The target, FAD assembly factor SdhE: MDEARIKRLRWRTRRGTRELDALFGGWLDERFAGADEAQRQAFEELLDVQDPDLWDWVMGHAKATRPDWQAIIDDIRSRHRL

The starting antibody Fv: VH: EVQLVESGAEVKKPGSSVKVSCKASGGTSSVYLSSWVRQAPGQGLEWMGRIFPKLGIPHYAQKFQGRVTITADESTSTAYMELSSLRSEDTAVYYCARALLTKRPNYLEYWGQGTTVTVSS VL: QSALTQPASVSGSLGQSVTISCTGTSSDVGGKNYFSWYQQHPGKAPNLMIYDTNRASGVSNRFSGSKSGNTASLTISGLQAEDEADYYCSSSTGNFDSVFGGGTKLTVL

This is the structural model for those sequences.
């Protein structure tokens, strides 16, 4: 596992919205190392999405625009019983 | 239907702290944000911060960062707001309010009756 | 810090209609301007009237909400004396702080 990659991702999960920081930083901490490369790449791309869209997806107001992103969102939601 | 009941009025000296409680009854939702909004005499509404009790995560308005602490005790259905280093301009009515997360955070659907805090020498 | 601009006061006669405007910026929620409206009578807590463009439970159909771009409007038709109150709009900032407008005092003549 590339420690520099994880360090850069950790910085990117700090978005200023305390809820999003916790939810996405938590997935990085607990899922990223065990994920396959397709899931890791999907997570990295998901962090490029703007916070209002991420909020809507994690809170169930809308669905993500990609199935691989939605799978990560569903995992976050299930883990926190959202 | 949720009912929010706040603790009683308080008179405080400058430099002290106040802790206001907000007890909820009724309702079935387990996913909500508990918010605090204050209103100085003759002034508008001012949002202070929120807590997401399920995650235990508070989020504070920048103006109050460092002076406000918002907590929740789900076992008693009670939220708390503590404001420290009180000044005369902190004299206000302090409201608790709830937003259900099936809606947006700024949809404050339920409100407490308000707690008057007076800060005077 | 984002701000919501409301007129300080509006007035209307019994039975007429009035509209209260609330203008934010396109940057508040990444271009998503979801407004809410509150009525507050003297000495009482605010009461949610409109969320986005929907009436809250128990709110008279004389109250309606609309939006266009960064501006929300609250329209009150068939003005009654009890409509005399302060009205606040609210939206969210980019980091989801709740923000209130300065409030509008409605006087019923």
């Amino acid at each position: 596992m590339d420690e520099a990659r994880i360090k850069r991702l950790r910085w990117r999960t700090r978005r200023g919205t305390r809820e999003l920081d916790a939810l996405f930083g938590g997935w990085l901490d607990e899922r990223f190392a065990g994920a396959d490369e397709a899931q890791r790449q999907a997570f990295e791309e998901l962090l490029d999405v703007q916070d209002p869209d991420l909020w809507d997806w994690v809170m169930g107001h809308a669905k993500a625009t990609r199935p691989d992103w939605q799978a990560i969102i569903d995992d976050i939601r299930s883990r926190h019983r959202l | 239907e949720v009912q929010l009941v706040e603790s009683g009025a308080e008179v405080k000296k400058p430099g002290s702290s106040v802790k206001v409680s907000c007890k909820a009854s009724g309702g079935t939702s387990s996913v909500y944000l508990s918010s605090w909004v204050r209103q100085a005499p003759g002034q508008g509404l001012e949002w202070m911060g929120r807590i997401f009790p399920k995650l235990g995560i508070p989020h504070y308005a920048q103006k109050f960062q460092g002076r406000v602490t918002i907590t929740a005790d789900e076992s008693t259905s009670t939220a708390y707001m503590e404001l420290s280093s009180l000044r005369s301009e902190d004299t206000a009515v302090y409201y608790c309010a709830r937003a259900l997360l099936t809606k947006r955070p700024n949809y404050l659907e339920y409100w407490g009756q308000g707690t008057t805090v007076t800060v005077s020498s | 810090q984002s701000a919501l601009t409301q007129p300080a006061s509006v007035s209307g006669s019994l039975g007429q209609s009035v509209t209260i405007s609330c203008t934010g910026t396109s940057s508040d929620v990444g271009g998503k301007n979801y407004f809410s409206w509150y009525q507050q009578h003297p000495g009482k807590a605010p009461n949610l009237m409109i969320y986005d463009t929907n009436r809250a439970s128990g709110v008279s159909n004389r109250f309606s909400g609309s939006k266009s771009g960064n501006t929300a409007s609250l329209t009150i038709s068939g003005l009654q004396a009890e409509d005399e109150a302060d009205y606040y709009c609210s939206s969210s900032t980019g980091n989801f702080d709740s923000v209130f407008g300065g409030g509008t005092k409605l006087t019923v003549l």

The site on SdhE is largely helical. One stretch presents Thr17, Arg18, Glu19, Ala22 and Leu23. Another sets Pro52, Trp55 and Met59 among acidic residues and leads to a loop at His61. His80, Arg81 and Leu82 at the C terminus complete the surface.

Numbering is sequential along each chain. Binder residues are marked VH or VL, and unmarked residues belong to SdhE. Every structure and binding outcome here comes from computation rather than experiment. Each design is built on and compared with the reference, the best design so far, which is initially the starting Fv.

## Design 1: VH R50N, VH P105F, VL F96W

In the reference, VH Arg50 forms a salt bridge with Glu19, VH Pro105 rests on Trp55, and VL Phe96 contacts Thr17, Asp51, Pro52 and Trp55. Predicted affinity is lower with the three mutations, so they are dropped. The complex cannot be modelled reliably. Both the loss of a charge pair and crowding around Trp55 could contribute.

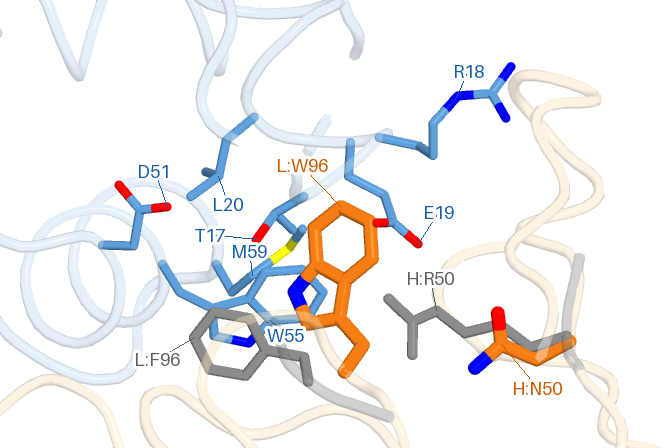
VL F96W and VH R50N overlaid on the reference pose near Glu19 and Trp55, with old side chains gray, new ones orange and target residues blue. Only one of the repeated predictions is pictured each time, with dashes for its possible hydrogen bonds; only those that persist from model to model count as bonds in the text.

## Design 2: VL G31R

VL Gly31, in CDR-L1, makes no consistent contact with SdhE. The arginine variant scores about level with the reference and is not kept. VL Arg31 does form a salt bridge with Asp53, but the cost of desolvating and ordering a long side chain may cancel the benefit.

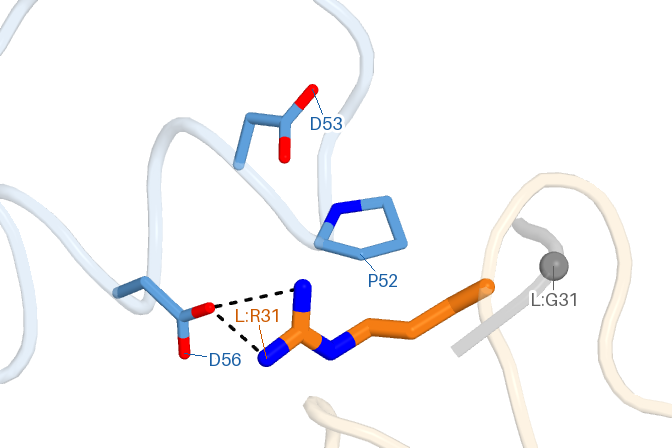
VL G31R with Pro52, Asp53 and Asp56.

## Design 3: VL F96L

The ring of VL Phe96, in CDR-L3, lies against Thr17, Asp51, Pro52 and Trp55. With leucine there, the design is predicted to bind far better and becomes the reference.

VL Leu96 keeps all these partners except Asp51. Elsewhere, VH Lys54 gains packing against Arg81, VH Ile57 against Ala22 and VH His59 against Thr17. A smaller, still hydrophobic side chain probably lets CDR-H2 settle closer to the target.

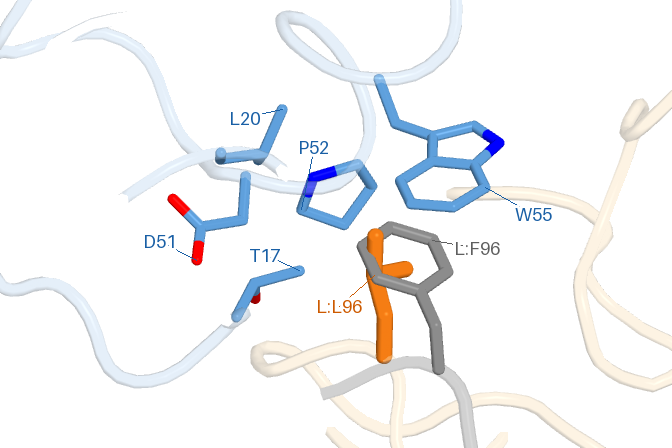
VL F96L with Thr17, Asp51, Pro52 and Trp55.

## Design 4: VH I57W, VL Y34R, VL L96R

VH Ile57 covers Arg18, Glu19 and Ala22, while VL Leu96 meets Thr17, Pro52 and Trp55. VL Tyr34 leans on Pro52 and hydrogen-bonds to its backbone and to Asp56. The triple mutant is expected to be a much weaker binder and is discarded. No dependable binding geometry emerges. Charge in a nonpolar contact, lost hydrogen bonds and the bulk of tryptophan are all plausible causes.

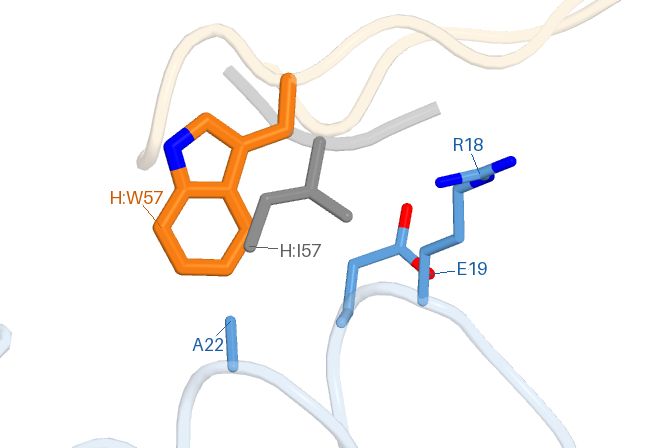
VH I57W with Arg18, Glu19 and Ala22.

## Design 5: VH R104T, VL Y34G, VL T93I

VH Arg104 forms a salt bridge with Asp56, VL Tyr34 engages both Asp56 and Pro52, and VL Thr93 grazes Pro52. This design scores far below the reference, which stands. Its placement on SdhE is uncertain. Removing two partners of Asp56 together is a likely cost, although the three effects cannot be separated.

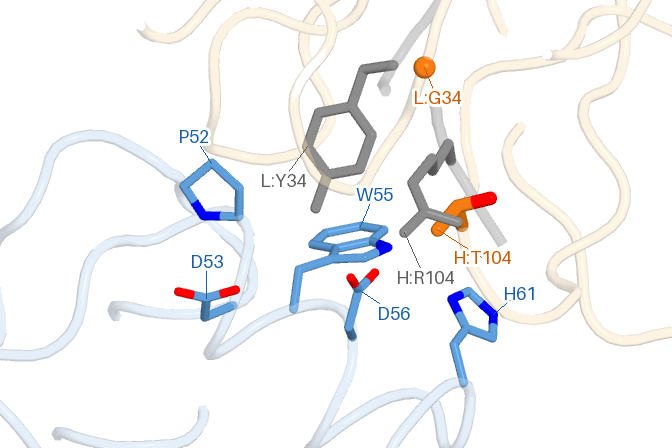
VL Y34G and VH R104T overlaid on the reference pose near Pro52, Asp56 and His61.

## Design 6: VH H59R, VH L108P, VL K32Y

VH His59 sits against Thr17 and Arg18, hydrogen-bonding to the latter's backbone. VL Lys32 touches Pro52 and pairs with Asp53, whereas VH Leu108 has no stable target contact. Predicted affinity is much lower, and none of the mutations is kept.

The Fv shifts on the target. VH Arg59 only brushes Arg18, VL Tyr32 retains Pro52 without the salt bridge, and VH Leu33 leaves Trp55. Repulsion between the arginines may be responsible, or proline may distort the base of CDR-H3.

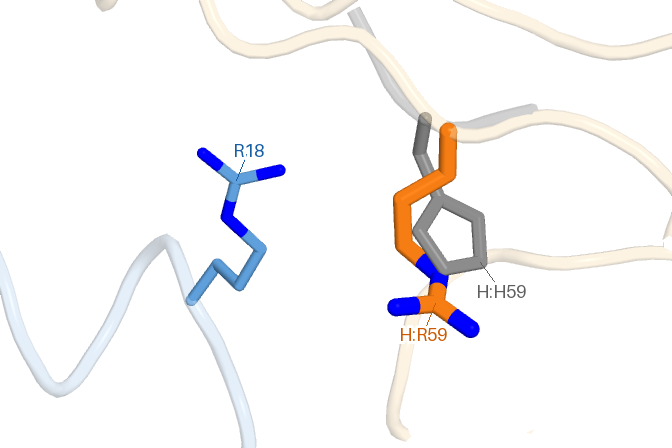
VH H59R beside Arg18, with the reference binder overlaid on the new pose.

## Design 7: VH I57L

VH Ile57, in CDR-H2, lies across the helical residues Arg18, Glu19 and Ala22. The leucine variant is predicted to bind worse, so isoleucine stays. VH Leu57 only skims all three, although VH Pro58 gains a backbone hydrogen bond to Arg18. Since the side chains are isomers, shape is the likely cause: branching near the backbone seems to fit this helix more closely.

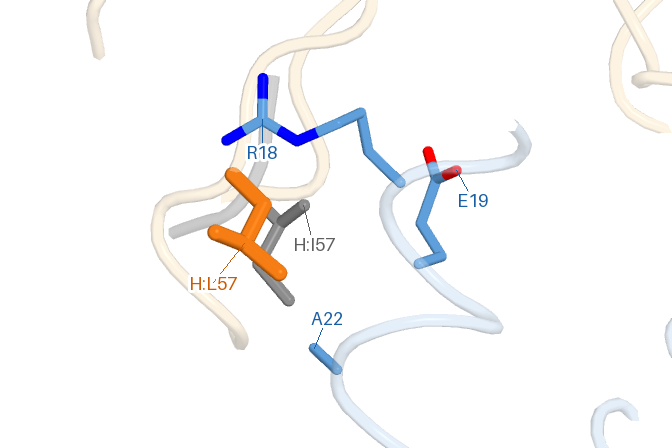
VH I57L with Arg18, Glu19 and Ala22.

## Design 8: VL L96V

VL Leu96 spans Thr17, Pro52 and Trp55. Shortening it to valine gives a far lower predicted affinity, and leucine is retained. VL Val96 keeps just a faint contact with Thr17, and VH His59 loses its packing on Thr17 and its hydrogen bond to Arg18. Together with design 3, this suggests a narrow size window, with phenylalanine too bulky and valine too short.

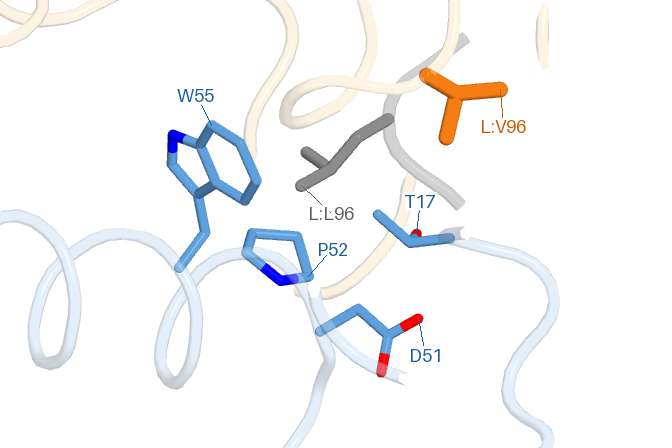
VL L96V with Thr17, Pro52 and Trp55.

## Design 9: VH F52Y

VH Phe52, in CDR-H2, nestles among Glu19, Met59 and Leu82. With a hydroxyl added, the design scores below the reference and is set aside. VH Tyr52 holds only Leu82, and VH Lys54 no longer packs against Arg81. The polar group probably fits poorly here and displaces the ring.

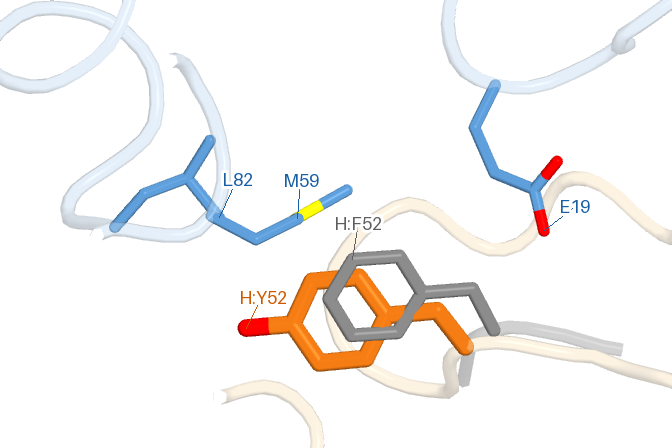
VH F52Y with Glu19, Met59 and Leu82.

## Design 10: VH P105Y

VH Pro105, in CDR-H3, lies against Trp55. The tyrosine variant is expected to be a far weaker binder, leaving the reference unchanged. VH Tyr105 finds no lasting contact, and VH Leu33 also loses Trp55. Proline's compact ring often packs well on aromatic groups and restrains a loop, and a large aromatic side chain may do neither here. The phenylalanine in design 1 is consistent with this reading.

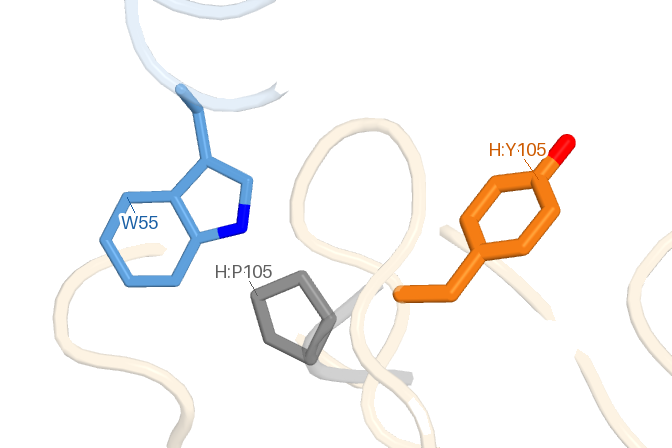
VH P105Y with Trp55.

## Design 11: VH L33F, VH I57R, VH K103R

VH Leu33 touches Trp55, VH Ile57 contacts Arg18, Glu19 and Ala22, and VH Lys103 makes a backbone hydrogen bond to His61. The combination is predicted to bind worse and is dropped. VH Phe33 and VH Arg103 preserve the old contacts, but VH Arg57 keeps only Arg18. Reduced packing beside a like charge makes VH I57R a suspect, though it is not tested alone.

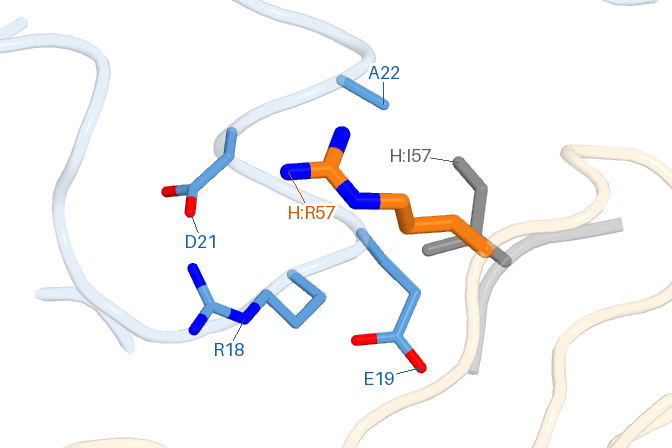
VH I57R with Arg18, Glu19 and Ala22.

## Design 12: VH T102K

VH Thr102, in CDR-H3, forms a backbone hydrogen bond to His61. With lysine, the design scores far below the reference and is not kept. The hydrogen bond survives, while packing is lost between VH Ile57 and Glu19 and between VL Tyr34 and Pro52. These modest changes do not readily explain so large a drop.

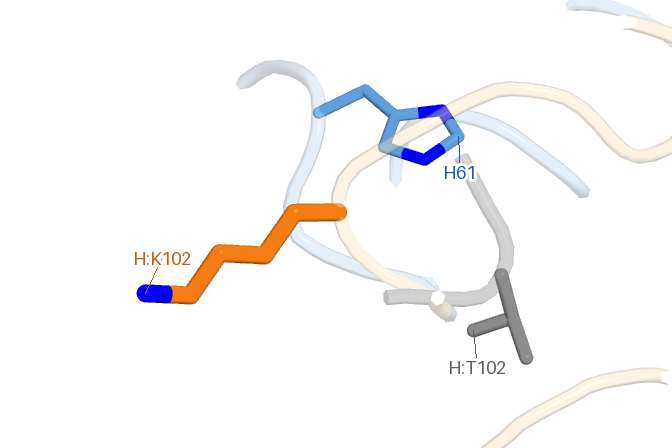
VH T102K beside His61, with the reference binder overlaid on the new pose.

## Design 13: VH L33I

VH Leu33, in CDR-H1, rests against Trp55. Predicted affinity is essentially unchanged with isoleucine, and the reference stays. VH Ile33 still meets Trp55, while VH Leu55 gains Glu19 and VH Lys103 loses its bond to His61. This position appears less sensitive to branching than VH position 57.

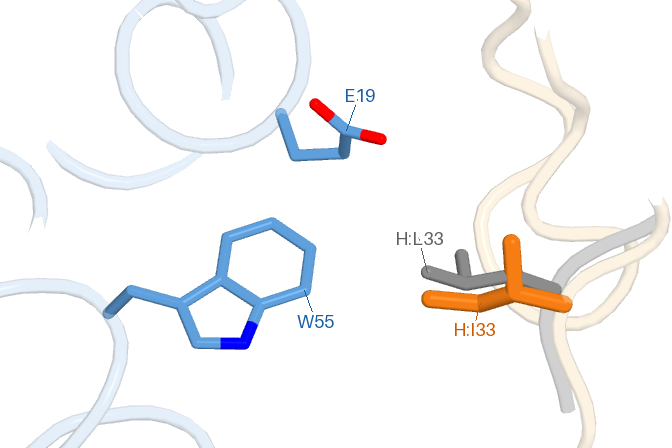
VH L33I with Glu19 and Trp55.

## Design 14: VH T102P, VL G31R, VL K32Y

VH Thr102 has its backbone bond to His61, VL Gly31 lacks a regular partner, and VL Lys32 contacts Pro52 and Asp53. This design is expected to be a stronger binder and becomes the reference, carrying all three mutations forward.

VH Pro102 fits against Gly60 and His61, although VH Lys103 loses its bond to His61. VL Tyr32 lies on Gln50 and Pro52, and VL Arg31 lightly touches Gln50. New packing on two target loops may outweigh the lost Asp53 salt bridge. No single mutation can take the credit: VL G31R is neutral alone, and the other two are never isolated.

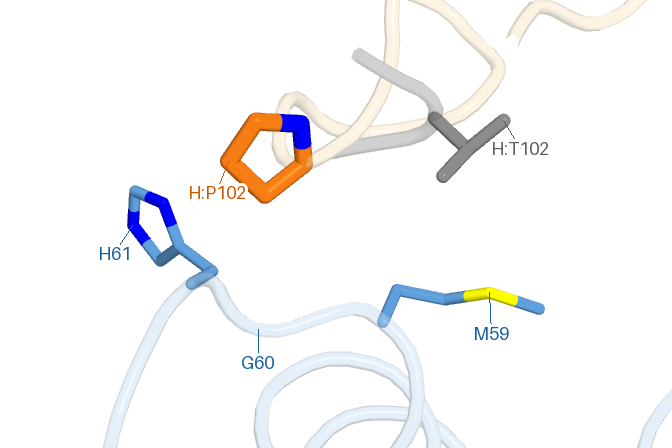
VH T102P with Met59, Gly60 and His61, with the reference binder overlaid on the new pose.

## Design 15: VH K54R

VH Lys54, in CDR-H2, lies along Arg81 and hydrogen-bonds to its backbone. Predicted affinity is higher with arginine, and the mutation is kept. VH Arg54 preserves both interactions despite bringing its positive charge close to that of Arg81, and VL Tyr32 gains a hydrogen bond to Gln50. Flat guanidinium groups can stack despite their like charge, which may help here, but the contacts do not settle the cause.

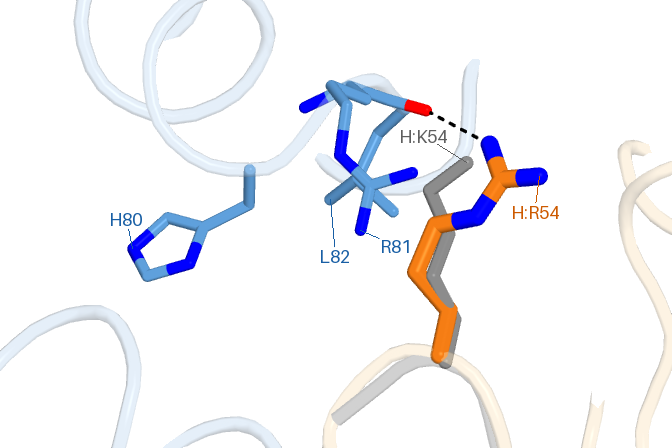
VH K54R with His80, Arg81 and Leu82.

## The final design and what SdhE favors

Design 15 is the best overall and is predicted to bind far better than the start. It carries VH K54R and T102P with VL G31R, K32Y and F96L.

Its sequence: VH: EVQLVESGAEVKKPGSSVKVSCKASGGTSSVYLSSWVRQAPGQGLEWMGRIFPRLGIPHYAQKFQGRVTITADESTSTAYMELSSLRSEDTAVYYCARALLPKRPNYLEYWGQGTTVTVSS VL: QSALTQPASVSGSLGQSVTISCTGTSSDVGRYNYFSWYQQHPGKAPNLMIYDTNRASGVSNRFSGSKSGNTASLTISGLQAEDEADYYCSSSTGNLDSVFGGGTKLTVL

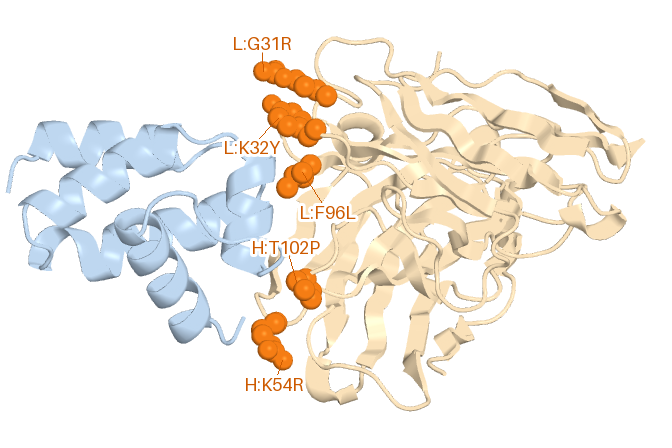
The whole final complex, with SdhE pale blue, the Fv pale orange and side chains that differ from the start as orange spheres.

The predictions favor compact nonpolar side chains around Trp55: leucine at VL 96, proline at VH 105, and leucine or isoleucine at VH 33. In CDR-H2 they prefer isoleucine at VH 57 against the Arg18 helix, phenylalanine at VH 52 between Glu19, Met59 and Leu82, and arginine at VH 54 beside Arg81. VH Pro102 and VL Tyr32 are favored as part of a combination.

The best design also keeps the polar links from VH Arg50 to Glu19, from VH His59 to the Arg18 backbone, and from VH Arg104 and VL Tyr34 to Asp56, although their value is inferred only from combined mutations.

The predictions disfavor aromatic bulk at VL 96 or VH 105, valine at VL 96, leucine at VH 57, tyrosine at VH 52 and lysine at VH 102. On this surface, matching side-chain size and shape appears to count for more than adding a salt bridge at the edge.